# Side-chain replacements in a nanobody against the acetolactate synthase small subunit

The target is the acetolactate synthase small subunit from Lactobacillales.

Target sequence: MLRLIQTKVVNKPGVLNRITQVILKPQYNIDTLTLTGTEDYDVSMITVGISFQNLAEAELLTKQLEKQVDVISATDITEKRFGKY

Starting nanobody, numbered sequentially along the chain: QVQLQESGGGLVQAGGSLRLSCAASGRIPPNMVMGWYRQAPGKEREFVATIPTEDLKKYADSVKGRFTISRDNAKNTVYLQMNSLKPEDTAVYYCAASVDATITLSGVTMGNVYWGQGTQVTVSS

A model of the two together, with the target as the first chain:
Amino acid sequence: MLRLIQTKVVNKPGVLNRITQVILKPQYNIDTLTLTGTEDYDVSMITVGISFQNLAEAELLTKQLEKQVDVISATDITEKRFGKY
Amino acid sequence: QVQLQESGGGLVQAGGSLRLSCAASGRIPPNMVMGWYRQAPGKEREFVATIPTEDLKKYADSVKGRFTISRDNAKNTVYLQMNSLKPEDTAVYYCAASVDATITLSGVTMGNVYWGQGTQVTVSS
């Protein structure tokens, strides 16, 4: 099942690489990667689309992303994409 | 503001190689995605390659196996090694950078793109 995990990150060198490594080391595929700037020049949004076997895997990976250096938050936004944040 | 400067273009015979460089300067966002596009005469600008991270490279199908993108983060420079060049590779090659980018299995979309001035690559028969 495809899930969209949105991370809010501090704009520092290496944060994008750390996020992608957390996903690729357990051999998940990144179906989509979206980088979006914000009004705060020190903050970006990085949204990744990942195919999981079940929701429990998605929840575990989301928590692992949240623990990374320079990650402010990580949220599964798959069902919220139709309007509300 | 980001400025992009390409170099390394020129005239080369079919089967030859060129290495393009794109150096970013100015206020460089740390998470800026950089890549290469090209535009042949009478055609629309098309995606060539991007390197969001060293382990996440994307190429247009027409250049896979012949072109290699790389990045030197300390110098904010991306490179495009072009091998086995064909006359069909003749184009102006543009460096592109964005903080608003989407990379998928099928393509790359960049919003609010910073463009270089372009460097001509001409491949003769």

All structures and effects on binding come from computer predictions rather than measurements.

## The CDR3 strand and neighboring loops

The first step, L56D/T104I, changes binder L56, which grazes target T20, I30 and L33, and binder T104, which rests on target T32. The pair is predicted to impair binding severely, so the starting nanobody remains the working design. The variant cannot be placed reliably on the target. A charge beside nonpolar I30 and L33 may be costly, but either replacement could be responsible.

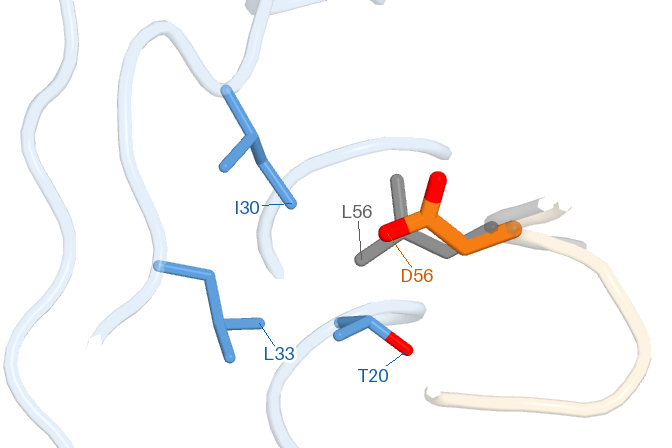
L56D overlaid on the working design's pose near target T20, I30 and L33, with the old side chain gray, the new one orange and target residues blue. Throughout, dashed lines are the polar contacts of just the one model drawn; the text goes by what most predictions agree on, which may be fewer bonds.

In CDR3, S98F/T102S replaces a serine that brushes target L35 and a threonine that hydrogen-bonds to target T34. This step is predicted to impair binding. No dependable complex emerges; phenylalanine may crowd its surroundings, or serine may support the extended backbone less well than threonine.

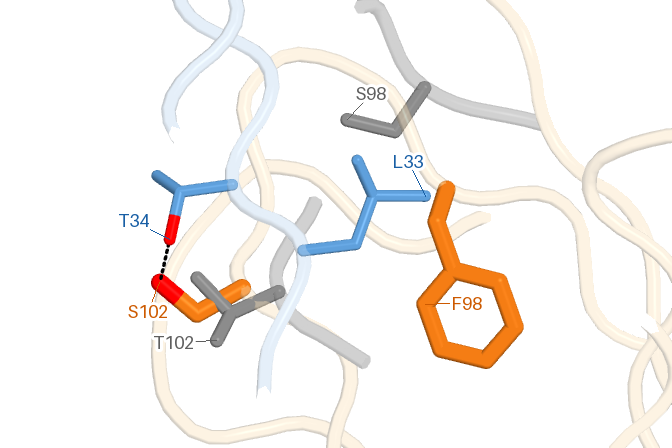
T102S and S98F with target L33 and T34.

A101S/T104L alters binder A101, whose backbone pairs with that of target L35, and the threonine lying against target T32. The prediction is a large impairment of binding. With the variant's position uncertain, contacts offer no explanation, although leucine generally favors a strand less than threonine does.

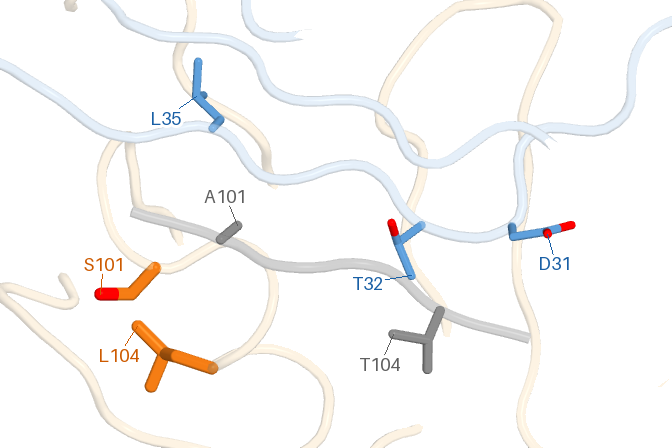
A101S/T104L overlaid on the working design's pose, with target D31, T32 and L35.

Binder V33 lightly touches target L35, and binder D100 hydrogen-bonds to the backbone of target G37. Changing both, as V33S/D100N, is predicted to impair binding strongly. The model settles on no clear arrangement. Asparagine may accept the hydrogen bond less well than aspartate, while valine may be needed to support CDR1.

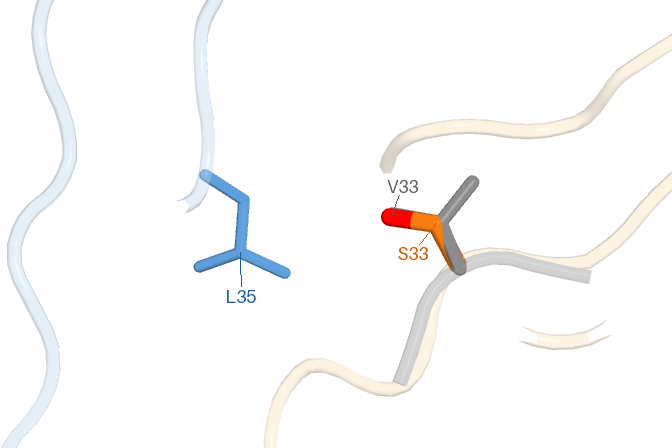
V33S overlaid on the working design's pose beside target L35.

N31H/P52E involves binder N31, which hydrogen-bonds to target N11 and lies against L35, and binder P52, which just reaches target L16. Together the replacements are predicted to impair binding greatly. No trustworthy pose results, but a glutamate near the nonpolar L16 is a plausible liability.

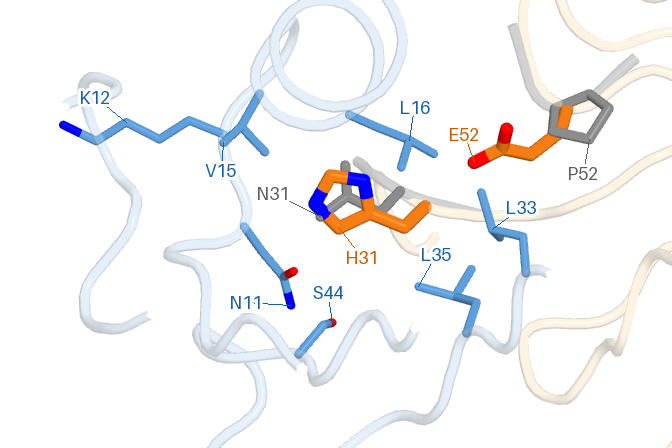
N31H/P52E among target residues including N11, L16, L33 and L35.

## The helix face and the strand edge

T53S/L105R changes binder T53, which sits against L16 and N17 of the target helix, and binder L105, which skims target I30 and D31. The pair is predicted to improve binding, and both replacements enter the working design. S53 keeps the helix contacts and adds packing and a hydrogen bond with target T20, while R105 only grazes target D31. The backbone of binder E54 now bonds to target N17, and binder L56 meets target L33. The smaller serine may let CDR2 settle closer, although its effect is not separated from the arginine's.

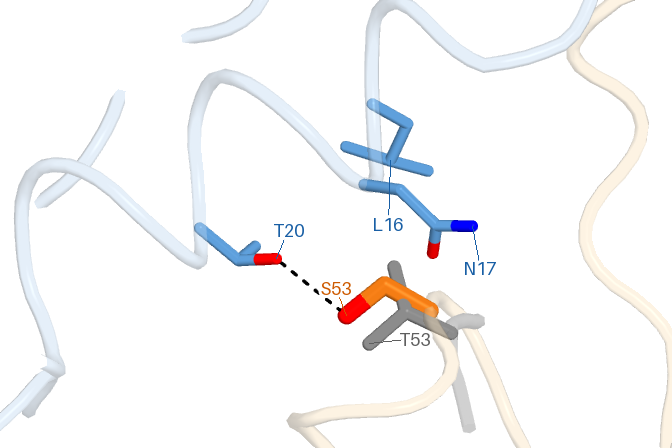
T53S with target L16, N17 and T20.

In P30E/D55E, glutamates replace a proline resting on target loop residues N11, K12 and P13 and an aspartate hydrogen-bonded to target Q21. Binding is predicted to be impaired. Binder E30 keeps the loop contacts and R27 gains one with target Y41, but E55 touches Q21 without the hydrogen bond. That loss, or the loss of proline's rigidity, could account for the result.

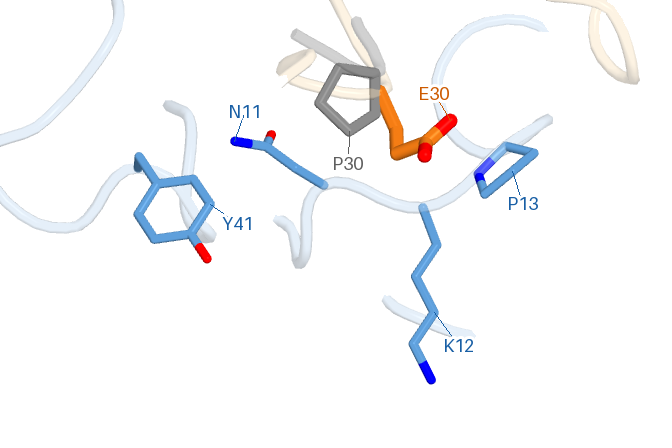
P30E with target N11, K12, P13 and Y41.

E54S/T104Y changes binder E54, bonded through its backbone to target N17, and binder T104, in contact with target T32. The combination is predicted to impair binding. Yet S54 keeps the backbone bond and adds another hydrogen bond to N17, and Y104 still lies on T32, so the contacts leave the outcome unexplained.

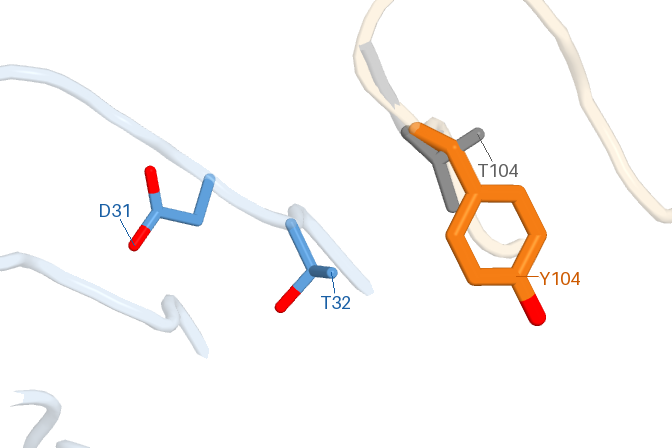
T104Y with target D31 and T32.

D100H/A101E replaces adjacent CDR3 residues that bond to the backbones of target G37 and L35, respectively. It is predicted to impair binding sharply. E101 preserves the backbone pairing, but H100 leans on target T36 instead of bonding to G37, and binder L56 loses its packing with target L33. Both the missing bond and a new charge near L35 may contribute.

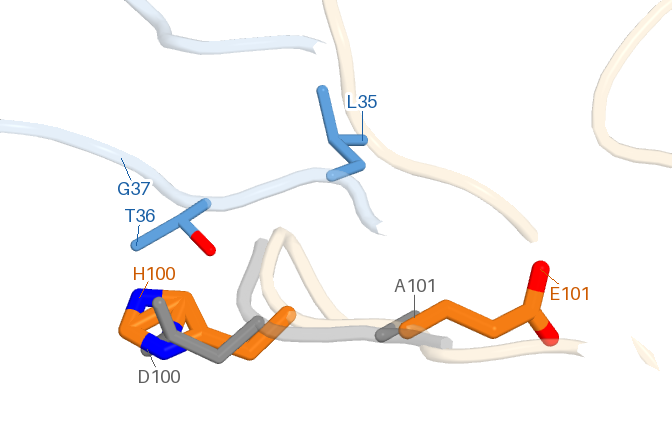
D100H/A101E with target L35, T36 and G37.

## CDR1 near target N11 and Y41

The single replacement P29N removes a binder proline that makes only glancing contact with target Y41. It is predicted to improve binding and is carried forward. Binder N29 lies against target N11 and hydrogen-bonds to target S44, suggesting that an amide suits this polar patch, where proline has no side-chain group to offer for such a bond.

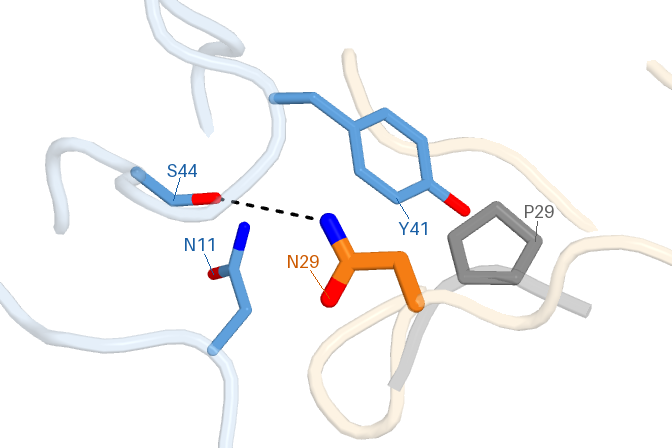
P29N with target N11, Y41 and S44.

R27Y exchanges a binder arginine that now rests against target Y41. Predicted binding is essentially unchanged, and the working design keeps R27. Tyrosine makes the same contact, so either flat group, guanidinium or aromatic ring, seems able to cover Y41.

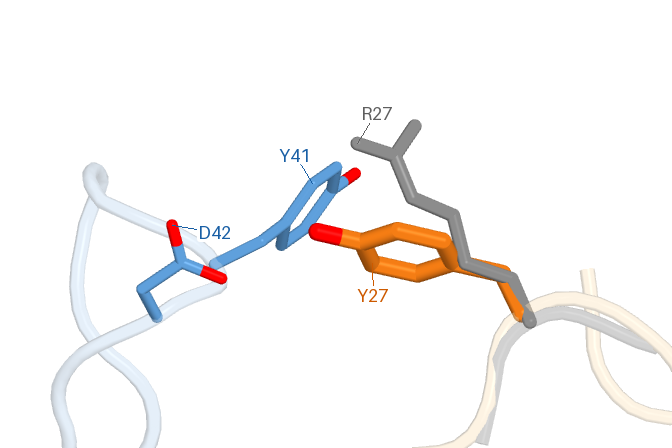
R27Y with target Y41 and D42.

## Side chains along CDR3

Binder I103 pairs backbone to backbone with target L33. Its replacement, I103M, is predicted to impair binding. The pairing survives, so the contacts show no cause; one possibility is that beta-branched isoleucine holds the strand shape better than flexible methionine.

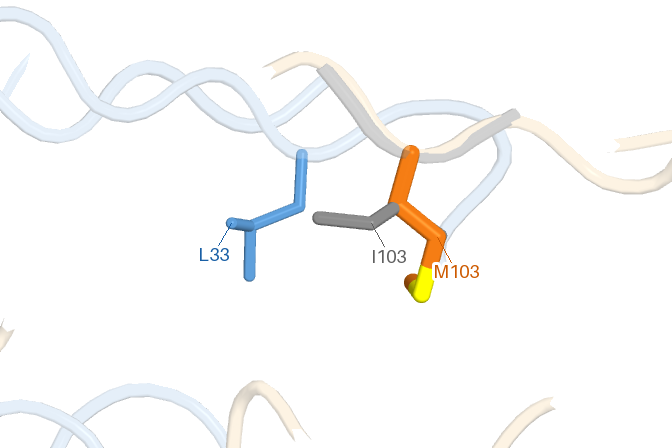
I103M with target L33.

S98A removes the hydroxyl from the binder serine at the fringe of target L35. The model predicts impaired binding. Alanine touches L35 just as lightly, and binder N31 gains a hydrogen bond to the backbone of target V10, neither of which explains a loss. The hydroxyl may help organize the binder's own loop, which would also fit the earlier step containing S98F.

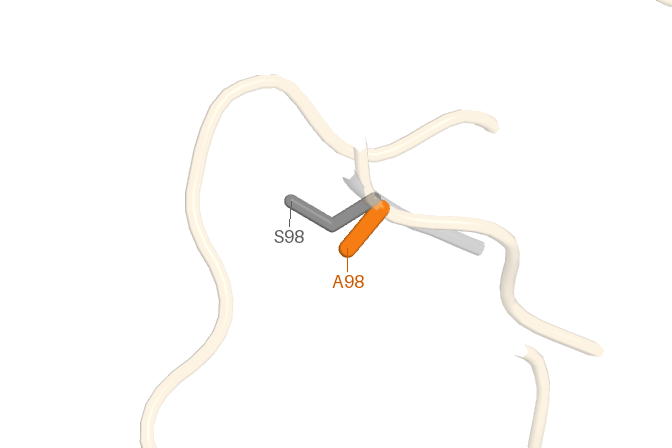
S98A, with no target residue close enough to be drawn.

V99N/T102I changes binder V99, whose backbone pairs with target G37, and binder T102, the hydrogen-bond partner of target T34. These replacements are predicted to impair binding heavily. The variant has no reliable docked position. Isoleucine lacks threonine's hydroxyl, and the earlier serine lacks its branching, so both features may matter, though neither replacement is tested alone.

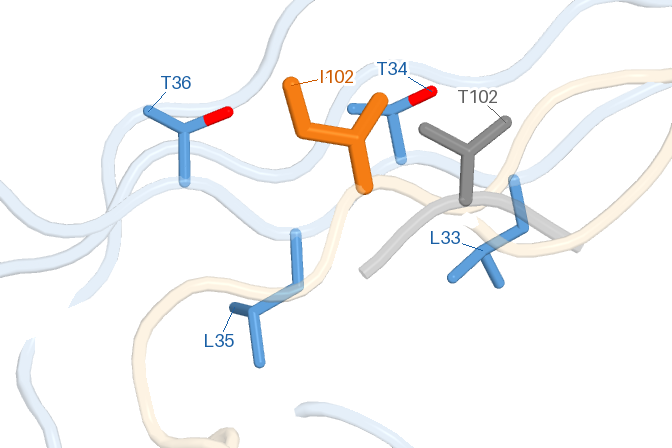
T102I overlaid on the working design's pose, with target L33, T34, L35 and T36.

## The helix–strand junction and its surroundings

P52F/A101V replaces the binder proline at the edge of target L16 and the alanine paired with target L35. This step is predicted to improve binding, and the working design takes up both replacements. F52 packs against target L16, T20, L33 and L35, while V101 keeps the backbone pairing. Binder N31 gains packing with target N11 and L16, as does binder E54 with target N17, although binder N29 loses its bond to target S44. The ring probably fills a largely hydrophobic space between helix and strand, but the strand-favoring valine may share the credit.

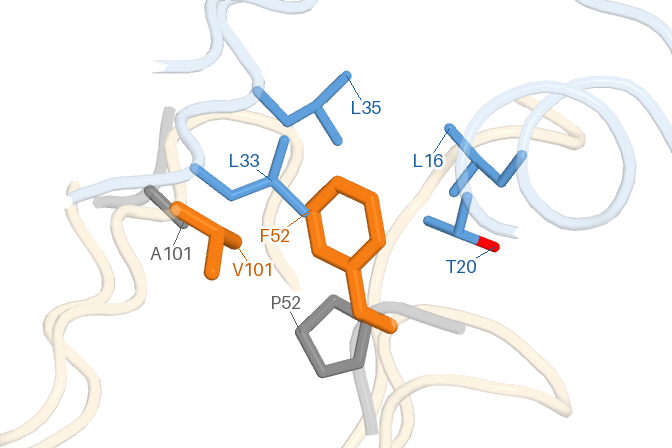
P52F/A101V with target L16, T20, L33 and L35.

N29D/D100I alters binder N29, lying against target N11, and binder D100, bonded to the backbone of target G37. The result is a predicted impairment of binding. D29 only brushes target N11 and Y41, and I100 only skims target L35 and T36. Binder R27 and V99 lose their packing with target Y41 and G37, respectively, and binder R105 loses a hydrogen bond to target N29. Isoleucine cannot reproduce the aspartate's bond, which may be one cause of this loosening.

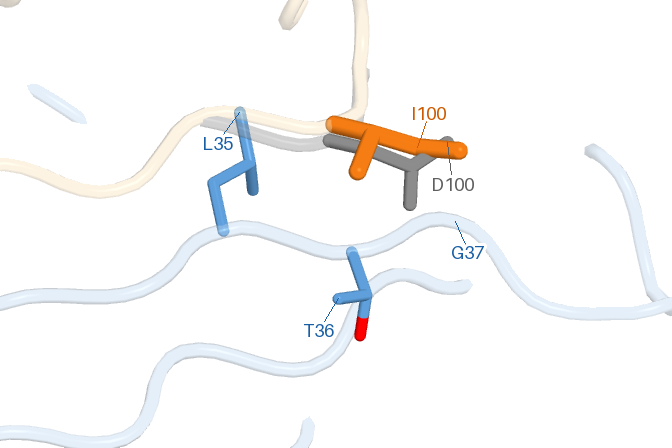
D100I with target L35, T36 and G37.

In N31H/F52K, histidine replaces the binder asparagine that bonds to target V10 and N11 and touches L16, while lysine replaces the ring spanning target L16, T20, L33 and L35. The pair is predicted to impair binding severely. No credible pose is obtained. As with P52E, a charge among the leucines is a likely problem, but both variants also carry N31H, which could itself be responsible.

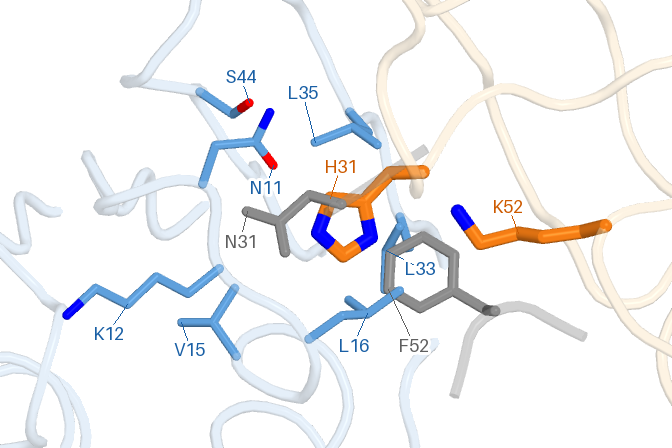
N31H/F52K among target residues including N11, L16, L33 and L35.

G111R adds a long side chain at a CDR3 position with no consistent target contact. It is predicted to leave binding about the same, so glycine stays. The arginine just reaches target T34, apparently too peripheral a contact to matter.

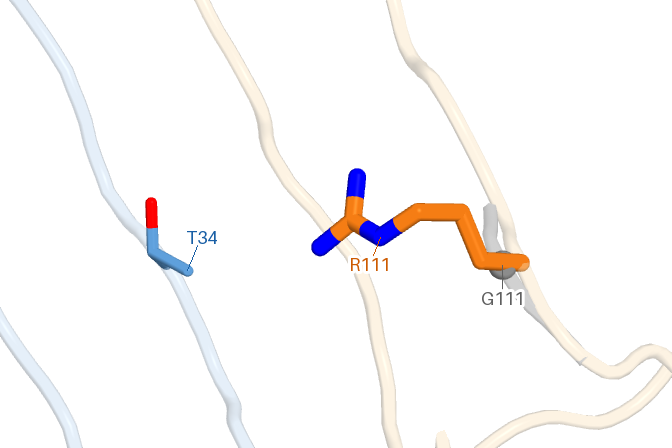
G111R with target T34.

## The interface as a whole

The best design carries P29N/P52F/T53S/A101V/L105R. Its interface is modelled with confidence, and the replacements together are predicted to improve binding greatly over the start.

Final sequence: QVQLQESGGGLVQAGGSLRLSCAASGRINPNMVMGWYRQAPGKEREFVATIFSEDLKKYADSVKGRFTISRDNAKNTVYLQMNSLKPEDTAVYYCAASVDVTITRSGVTMGNVYWGQGTQVTVSS

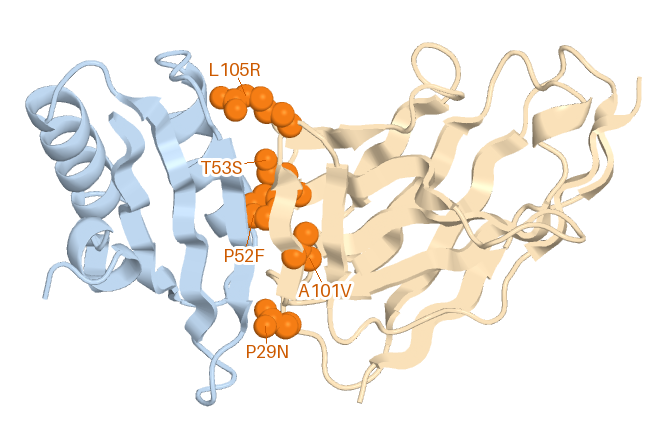
The whole final complex, with the target pale blue, the binder pale orange and side chains that differ from the start as orange spheres.

The predictions favor a CDR3 that runs along the target strand, with binder V99, V101 and I103 pairing with the backbones of target G37, L35 and L33. Beta-branched side chains suit these positions. Between them, binder D100 and T102 supply hydrogen bonds to target G37 and T34. Binder R105, in the final model, forms a salt bridge with target D31 and a hydrogen bond with target N29.

In CDR2, the favored combination is an aromatic residue at 52 against the target's leucines, a small hydroxyl-bearing residue at 53 for target T20, and a nonpolar residue at 56 beside target L33. In CDR1, it is P30 flanked by asparagines at 29 and 31, gathered around target N11. Binder position 27 accepts arginine or tyrosine against target Y41.

The predictions argue directly against alanine at binder position 98 and methionine at 103. Less certainly, because the evidence comes from paired replacements, they disfavor charges at 52, 56 and 101, histidine at 31, larger hydrophobic residues at 104, and giving up D55, D100 or T102.